Mutating a helical minibinder against a DUF4232 domain-containing protein

The target was a DUF4232 domain-containing protein from Mycobacteroides, and the starting design was a 90-residue minibinder. All structures and effects on binding described here came from computer prediction, and none was measured in a laboratory.

Target sequence: MGGDGAAAEATQQRWQLLDRFSLTHLRRAAVIAVLVVTAAFGGLNQADIGTHISFGAPYENGPLVITPRSLRAVCDPSQVPRTAAAVVKIVKTGQVIALNASIENTSMRTVPFDVPLRKPNYRNTPDNIFELMSPPTSSNYAGVFAEQGPLTNADAISPGKSAEYTIIWTVPKSSSGNEFHIRMHNTELATTKTGAPAYLWRVAPDGGYGDLRASAEGCDKK

Starting binder sequence: SPDPNLTPAQRKRFVKEATEEVARLIEYIKGVLKEQENNPSFDELRKEFERLKKKYEKAKKEKNLEDLRAVNFLLLYLLKQIYRKEDEQQ

Here is the predicted structure of the unmutated complex.
Amino acid sequence: MGGDGAAAEATQQRWQLLDRFSLTHLRRAAVIAVLVVTAAFGGLNQADIGTHISFGAPYENGPLVITPRSLRAVCDPSQVPRTAAAVVKIVKTGQVIALNASIENTSMRTVPFDVPLRKPNYRNTPDNIFELMSPPTSSNYAGVFAEQGPLTNADAISPGKSAEYTIIWTVPKSSSGNEFHIRMHNTELATTKTGAPAYLWRVAPDGGYGDLRASAEGCDKK
Amino acid sequence: SPDPNLTPAQRKRFVKEATEEVARLIEYIKGVLKEQENNPSFDELRKEFERLKKKYEKAKKEKNLEDLRAVNFLLLYLLKQIYRKEDEQQ
Repeated sequence: MGGDGAAAEATQQRWQLLDRFSLTHLRRAAVIAVLVVTAAFGGLNQADIGTHISFGAPYENGPLVITPRSLRAVCDPSQVPRTAAAVVKIVKTGQVIALNASIENTSMRTVPFDVPLRKPNYRNTPDNIFELMSPPTSSNYAGVFAEQGPLTNADAISPGKSAEYTIIWTVPKSSSGNEFHIRMHNTELATTKTGAPAYLWRVAPDGGYGDLRASAEGCDKK
Repeated sequence: SPDPNLTPAQRKRFVKEATEEVARLIEYIKGVLKEQENNPSFDELRKEFERLKKKYEKAKKEKNLEDLRAVNFLLLYLLKQIYRKEDEQQ
């Protein structure tokens, strides 16, 4: 019996489940966790172009290093930046979900958060590198807000800068307890096909991305 | 509660610009929803549109920059929802 830590049938996982110190309830929890991880890594026919993102772990989307910090349901406008707070006050039938993240621009250029996604939209409506993939609603439009600085929109981040951001969605209240699937699209700098000297950030054509799957922390008013 | 870094002149200008931007977006969404006027599956989206128009009128009257920007965001969100529903029905 090989003692290799990469045992083929996840023998290490079954050993942990059989550990006498891990009571039966812990065994069930571990089995569920293994099934979730297996599904996330393509045990259910998912393509392998996505990268799993964990809170606290940096993800490079190309020019940006994005470190998600928390995902929460926002009940108190004071929990978010001022302009986003107005969204919380105005939303009636939905729930604001806020992703807090540290973002660093490691490139030599200003990098916008608003980039074209795969489908055209309303003529002047920007798309965003942050996409809400589920719950299955039409709620994937993200607002990106800097924790400090101007309220005119966190539309770009300067070369070499690191800052804290709050990214918000509105979702149906019935979905607020669900697991959220947030995709962070890879981007690249491209020139126009007409030969004009223009540099445009766009979603990388290889379709690479990072996926965060998490439940939102519930509301807890002080 | 307004942004303390704005001069009165800057705030007045930004309120005017935000008001005009929201007004243009409202007219655009009105046209998009008119194409679906006989489709009851858009009724909840129309109801939300009317609600946001009311919030806009209040924010405009009060010259509330933060509320104008929030309504702008929610109208863009609504437009994305409309487009997704249209795509689902094709």

The binder met the target mainly through its third helix. Binder Ala70 and Leu74 lay against a target helix, Ala70 on Ala86 and Val87, and Leu74 on Val87, Ile90 and Val91. Between them, binder Phe73 reached target Val87, Tyr141, Gly143 and Ile168. Farther along, binder Leu76, Tyr77, Lys80, Gln81 and Arg84 faced mostly target loops, while Arg51 joined in from the second helix. Each design below was made from, and compared with, the best one so far, called the template.

Design 1. In terms of binding the target, R51E+K55L presumably made the binder far inferior to the template. In the second helix, Arg51 had hydrogen-bonded to the backbone of target Ile90 and rested against Lys92, while Lys55 only grazed Ile90. The mutant could not be placed reliably. Glutamate cannot donate that hydrogen bond, which may explain the loss, although K55L could have contributed.

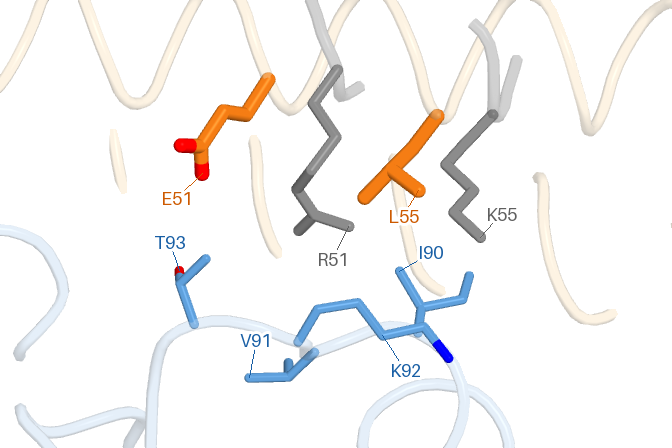
R51E+K55L beside target Ile90, Val91 and Lys92, with old side chains in gray, new ones in orange and target residues in blue. The close-ups each come from a single predicted structure, whose polar contacts are dashed; the text goes by what most predictions agree on, which may be fewer bonds.

Design 2. With E48R+F73L included, the binder was expected to underperform the template. Glu48, in the second helix, had hardly reached target Thr93, whereas Phe73 sat among largely nonpolar target residues. No dependable pose emerged. Leucine is hydrophobic but smaller and not flat, so it probably filled the ring's space less well.

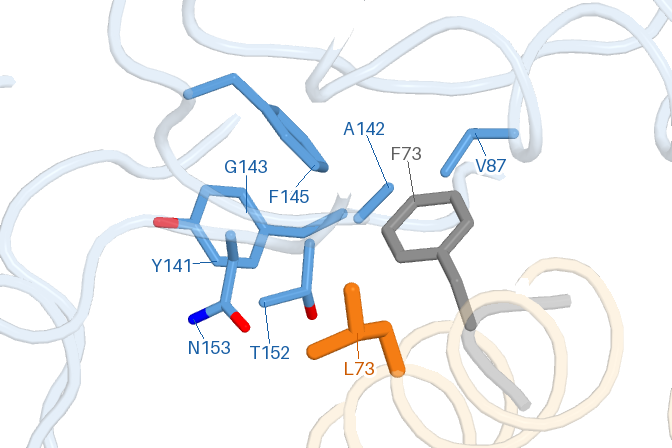
F73L near target Val87, Tyr141, Gly143 and Phe145.

Design 3. Variant P2Y+F73H was predicted to be strongly affinity-lowering. Pro2, in the binder's opening loop, had only brushed target Arg82. The binding mode became uncertain. Histidine kept a ring at position 73, but a smaller, polar one, plausibly a poor match for target Val87 and Ile168. The effect of P2Y was not tested separately.

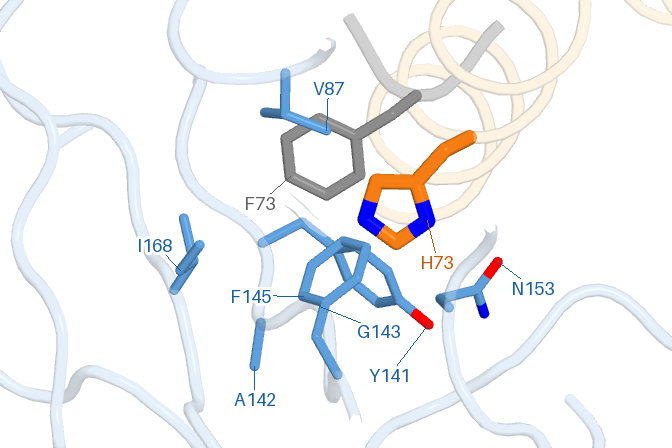
F73H near target Val87, Tyr141, Gly143 and Ile168.

Design 4. F73A+R84L left the binder far inferior to the template in predicted binding. Alanine removed the ring that had bridged the target's helix and strands, and leucine replaced an arginine lying against target Ser138 near the end of the third helix. No clear pose was found. An empty space at position 73 was a likely cause, though a greasy residue beside the serine may also have hurt.

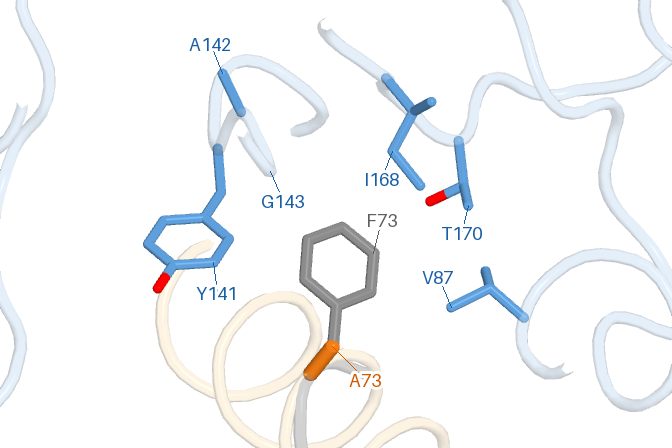
F73A laid onto the template's pose, with target Val87, Tyr141, Gly143 and Ile168.

Design 5. With R69K+K80L, the binder was expected to track the template closely. In the third helix, Arg69 had leaned on target Thr152, and lysine there just skimmed Leu151. Lys80 had formed a salt bridge with target Asp127 and touched Thr125 and Tyr141. Leucine lost the bridge but kept both contacts and added Tyr122 and Ser139, while binder Glu66 gained a salt bridge to target Arg82. Gains and losses apparently balanced, and the template stayed.

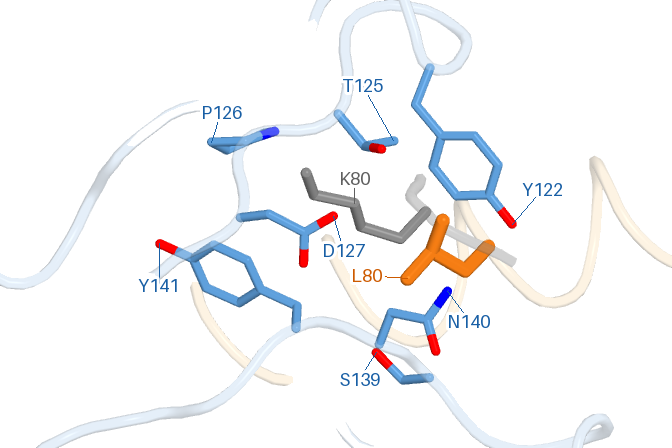
K80L among target Tyr122, Thr125, Asp127, Ser139 and Tyr141.

Design 6. Variant E35K+Y77K was predicted to be affinity-preserving. Position 35, in the first helix, made no lasting target contact either way. Tyr77 had lain against target Ser139 and Thr170, hydrogen-bonding to the latter's backbone, whereas Lys77 formed a salt bridge with target Asp114. The binder took a different pose, so this tie did not show that lysine suited the original site. The template was kept.

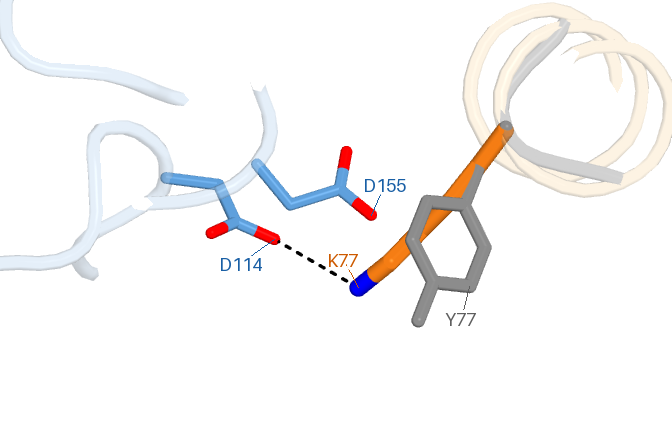
Y77K with target Asp114 and Asp155, the old binder laid onto the new pose.

Design 7. For target binding, D3M+A70V presumably made the binder far inferior to the template. Asp3, in the opening loop, had made only glancing contact with target Leu151, but Ala70 sat directly against target Ala86 and Val87. The mutant had no trustworthy pose. Where helices meet closely, valine's two extra methyl groups can be enough to hold them apart.

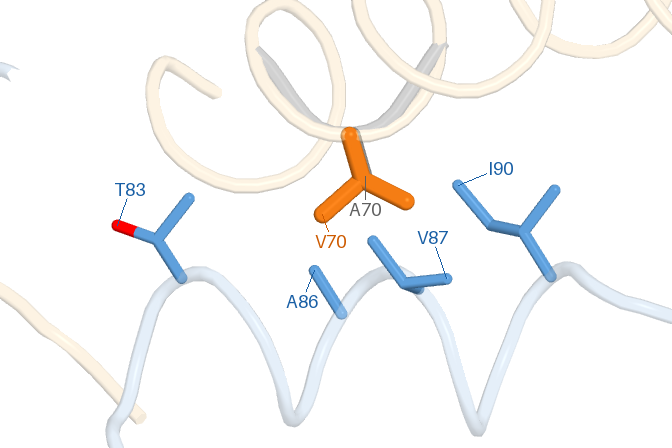
A70V laid onto the template's pose, beside target Ala86, Val87 and Ile90.

Design 8. Carrying A70V+Y77F, the binder was expected to underperform the template by a wide margin. Phenylalanine lacks the hydroxyl that presumably linked Tyr77 to the backbone of target Thr170, and again the pose was unresolved. A70V was common to this design and the last, making crowding at position 70 the simpler explanation, although neither isolated it.

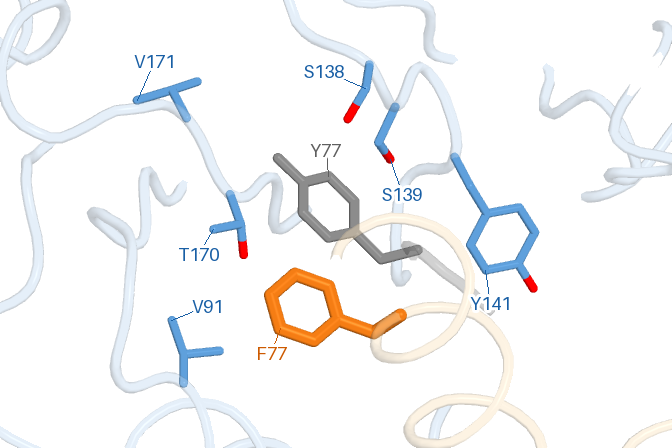
Y77F near target Ser139, Tyr141 and Thr170.

Design 9. Variant L76V+Y83Q was predicted to be strongly affinity-enhancing. Both mutations lay in the third helix. Leu76 had rested on target Tyr141, and valine kept that contact while adding Leu117. Tyr83 had lacked a consistent partner, whereas glutamine lay against target Arg123. Valine may have fitted the nonpolar patch well, and a flexible polar residue may have suited the charged loop, but their shares could not be separated. This design became the template.

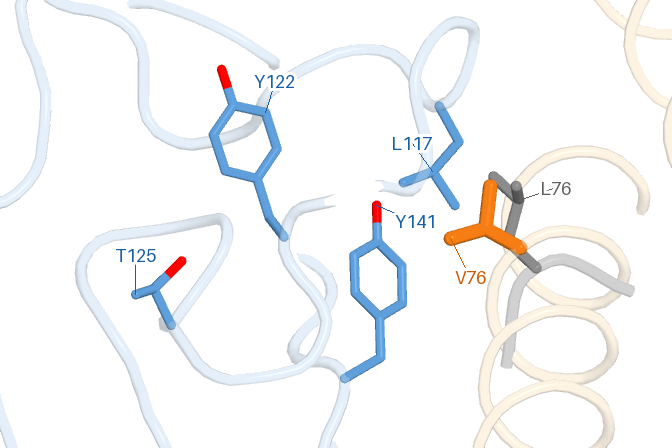
L76V among target Leu117, Tyr122, Thr125 and Tyr141.

Design 10. In modelled binding, R51K+F73Q made the binder far inferior to the new template, and no reliable pose remained. Lysine kept the charge at position 51 but lacked arginine's reach and broad hydrogen-bonding head, which may have mattered at the backbone of target Ile90. Glutamine put a polar amide where Phe73 had met target Val87 and Tyr141. Either change could have been responsible.

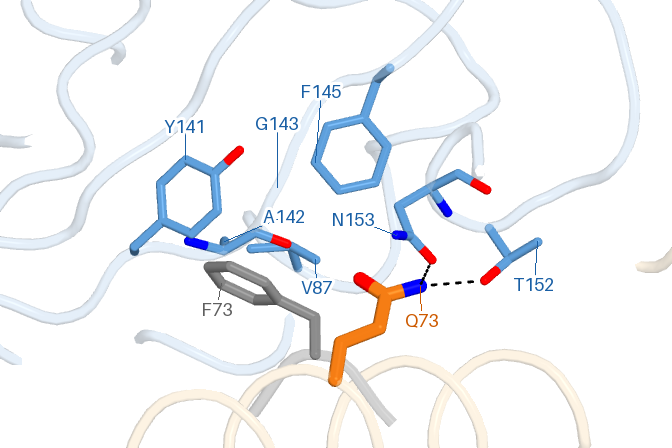
F73Q near target Val87, Tyr141, Gly143 and Phe145.

Design 11. With A70E+V76L included, the binder was expected to fall far below the template. The complex could not be modelled with confidence. Glutamate brought bulk and charge to the close contact with target Ala86 and Val87, consistent with the crowding suspected for valine. V76L also restored the starting leucine, which had touched target Tyr141 but not Leu117, so it may have surrendered part of the earlier gain.

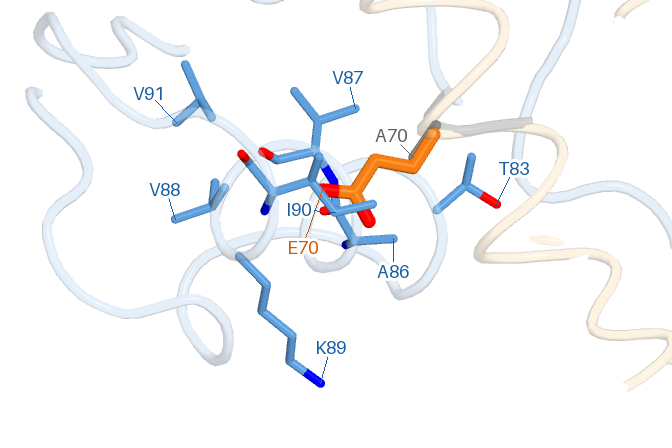
A70E laid onto the template's pose, beside target Ala86, Val87 and Ile90.

Design 12. Variant E66F+E86R was predicted to be affinity-preserving. In the template, these glutamates at opposite ends of the third helix formed salt bridges, Glu66 with target Arg82 and Glu86 with target Arg123. Phe66 instead lay against Arg82 and Leu151, while Arg86 found no stable partner. Binder Tyr28 and Leu79 picked up contacts with target Arg123 and Thr125, respectively. The added packing seemingly offset both lost bridges, and the template stood.

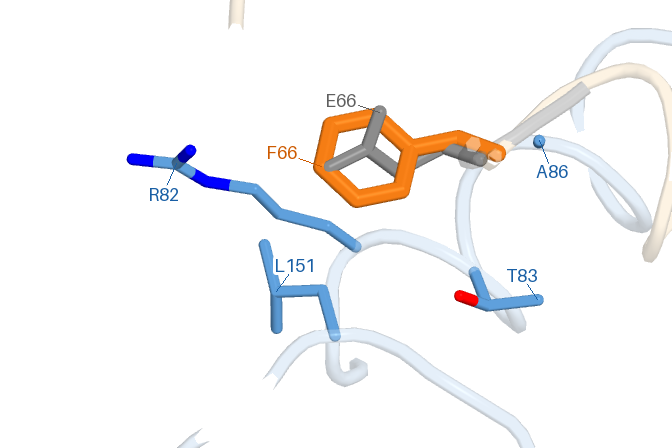
E66F beside target Arg82, Ala86 and Leu151.

Design 13. In terms of binding, R51Q+E66V presumably made the binder far inferior to the template. Its placement became uncertain. Glutamine is shorter than Arg51 and may not have reached the backbone of target Ile90. Valine gave up the salt bridge to target Arg82 without offering phenylalanine's broad surface in return. Every replacement of Arg51 had now accompanied a large predicted loss, though always with a second mutation.

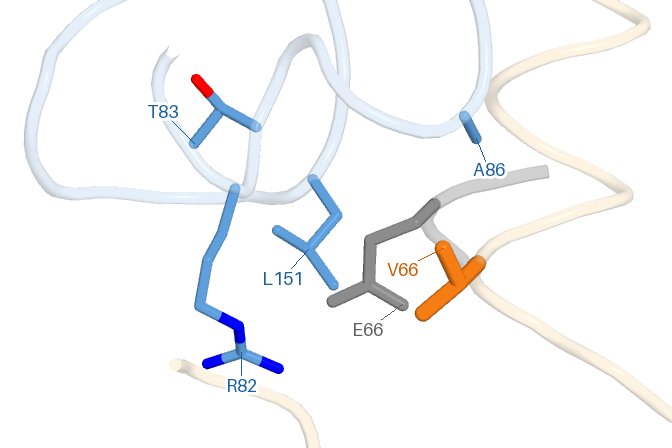
E66V beside target Arg82, Ala86 and Leu151.

Design 14. With L6Y+L74S, the binder was expected to underperform the template badly. Leu6, in the opening loop, had lightly touched target Pro150, while Leu74 covered target Val87, Ile90 and Val91. No convincing pose was obtained. Small, polar serine probably left that hydrophobic patch poorly covered, although the tyrosine could also have interfered.

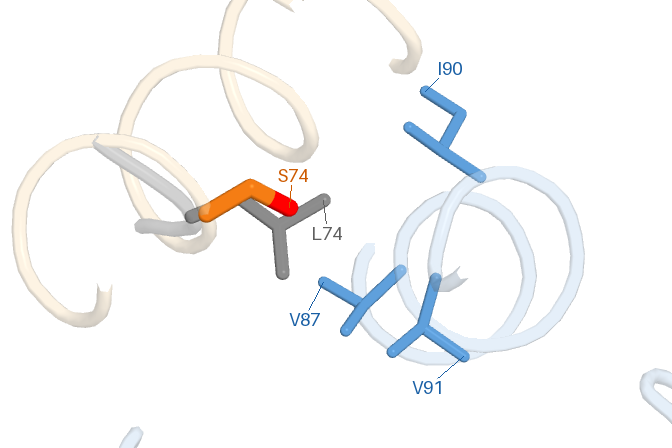
L74S laid onto the template's pose, facing target Val87, Ile90 and Val91.

Design 15. Variant D67E+V76A was predicted to be affinity-preserving. In the third helix, Asp67 had only skirted target Ala86 and Ile90, and the longer glutamate settled against Ile90. Alanine lost Val76's contacts with target Leu117 and Tyr141 and merely grazed Thr125, while binder Leu25 gained a contact with target Asn124. The new contacts may have compensated, suggesting that position 76 had some latitude. Neither mutation was carried forward.

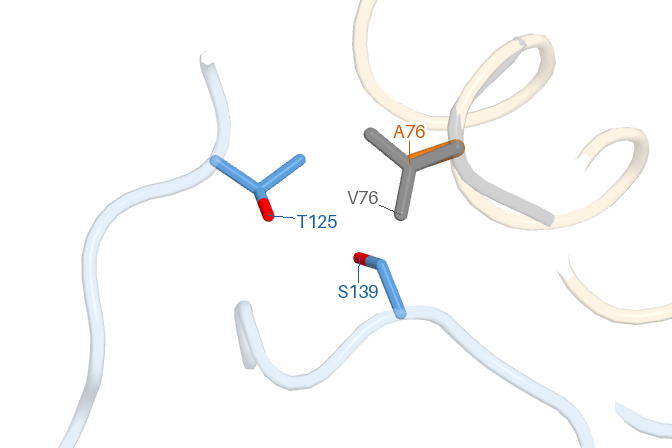
V76A with target Thr125 and Ser139, the old binder laid onto the new pose.

Design 16. E66K+R84F made the binder far inferior to the template in computed binding, and left its pose in doubt. Lysine put a positive charge opposite target Arg82, plausibly turning attraction into repulsion. Phenylalanine could not reproduce the hydrogen bond from Arg84 to the backbone of target Thr137. Both mutations removed polar links, so the loss could not be assigned to one.

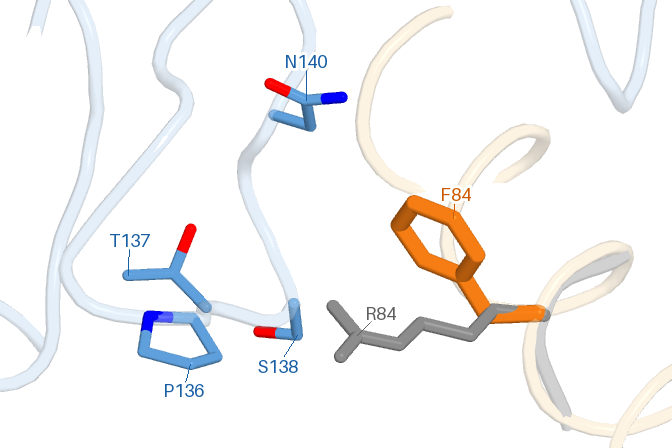
R84F laid onto the template's pose, near target Thr137 and Ser138.

Design 17. With V76M+Y77V included, the binder was expected to outbind the template. Val76 had touched target Leu117 and Tyr141, and the long, flexible methionine lay against Tyr122 and Tyr141. Val77 gave up the tyrosine's contacts with target Ser139 and Thr170 and also settled on Tyr141. Two nonpolar neighbours sharing that ring may explain the gain, though neither was tested alone. Both mutations were kept.

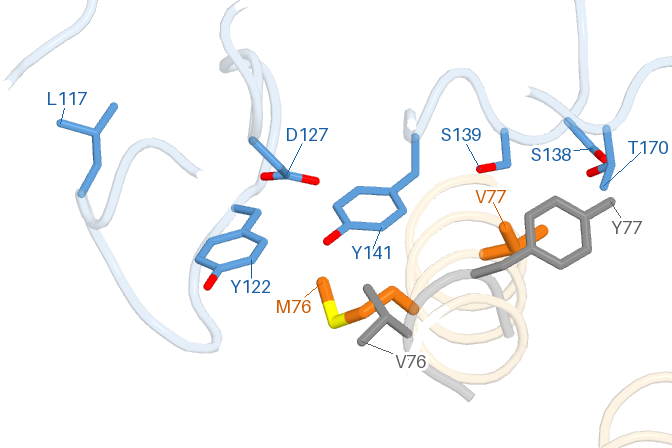
V76M+Y77V among target Leu117, Tyr122, Ser139, Tyr141 and Thr170.

Design 17 was the best overall. It differed from the start by L76M+Y77V+Y83Q, had a confidently modelled interface and was predicted to bind far better.

Final binder sequence: SPDPNLTPAQRKRFVKEATEEVARLIEYIKGVLKEQENNPSFDELRKEFERLKKKYEKAKKEKNLEDLRAVNFLLMVLLKQIQRKEDEQQ

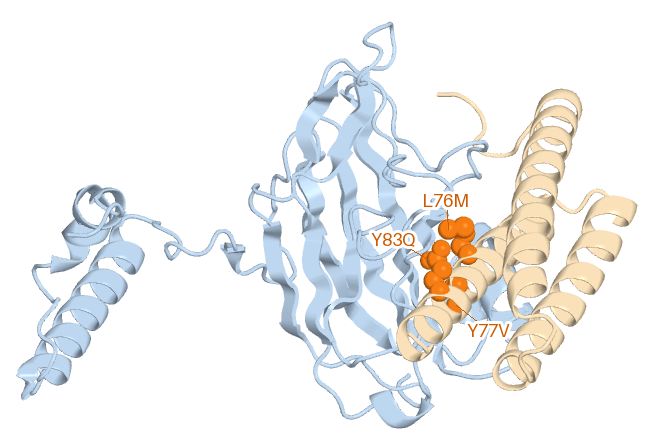
The final complex, with the target in pale blue, the binder in pale orange and the side chains that differ from the start as orange spheres.

Since mutations always came in pairs, preferences at single positions remained inferences. The predictions favored a nonpolar core on the binder's third helix: a small alanine at 70 against target Ala86 and Val87, phenylalanine at 73 between the target's helix and strands, and leucine at 74 over target Ile90 and Val91. Next to this core, they favored methionine at 76 and valine at 77, both on target Tyr141.

Around the edge, the predictions favored binder Arg51 and Arg84 for hydrogen bonds to the target backbone, and Gln83 beside target Arg123. The best design also had salt bridges from binder Glu66, Lys80 and Glu86 to target Arg82, Asp127 and Arg123, respectively, though each seemed dispensable when new contacts formed. The changes to avoid, by these predictions, were added bulk at 70, smaller or polar residues at 73, serine at 74, replacement of Arg51, hydrophobic residues at 84, and valine or lysine at 66.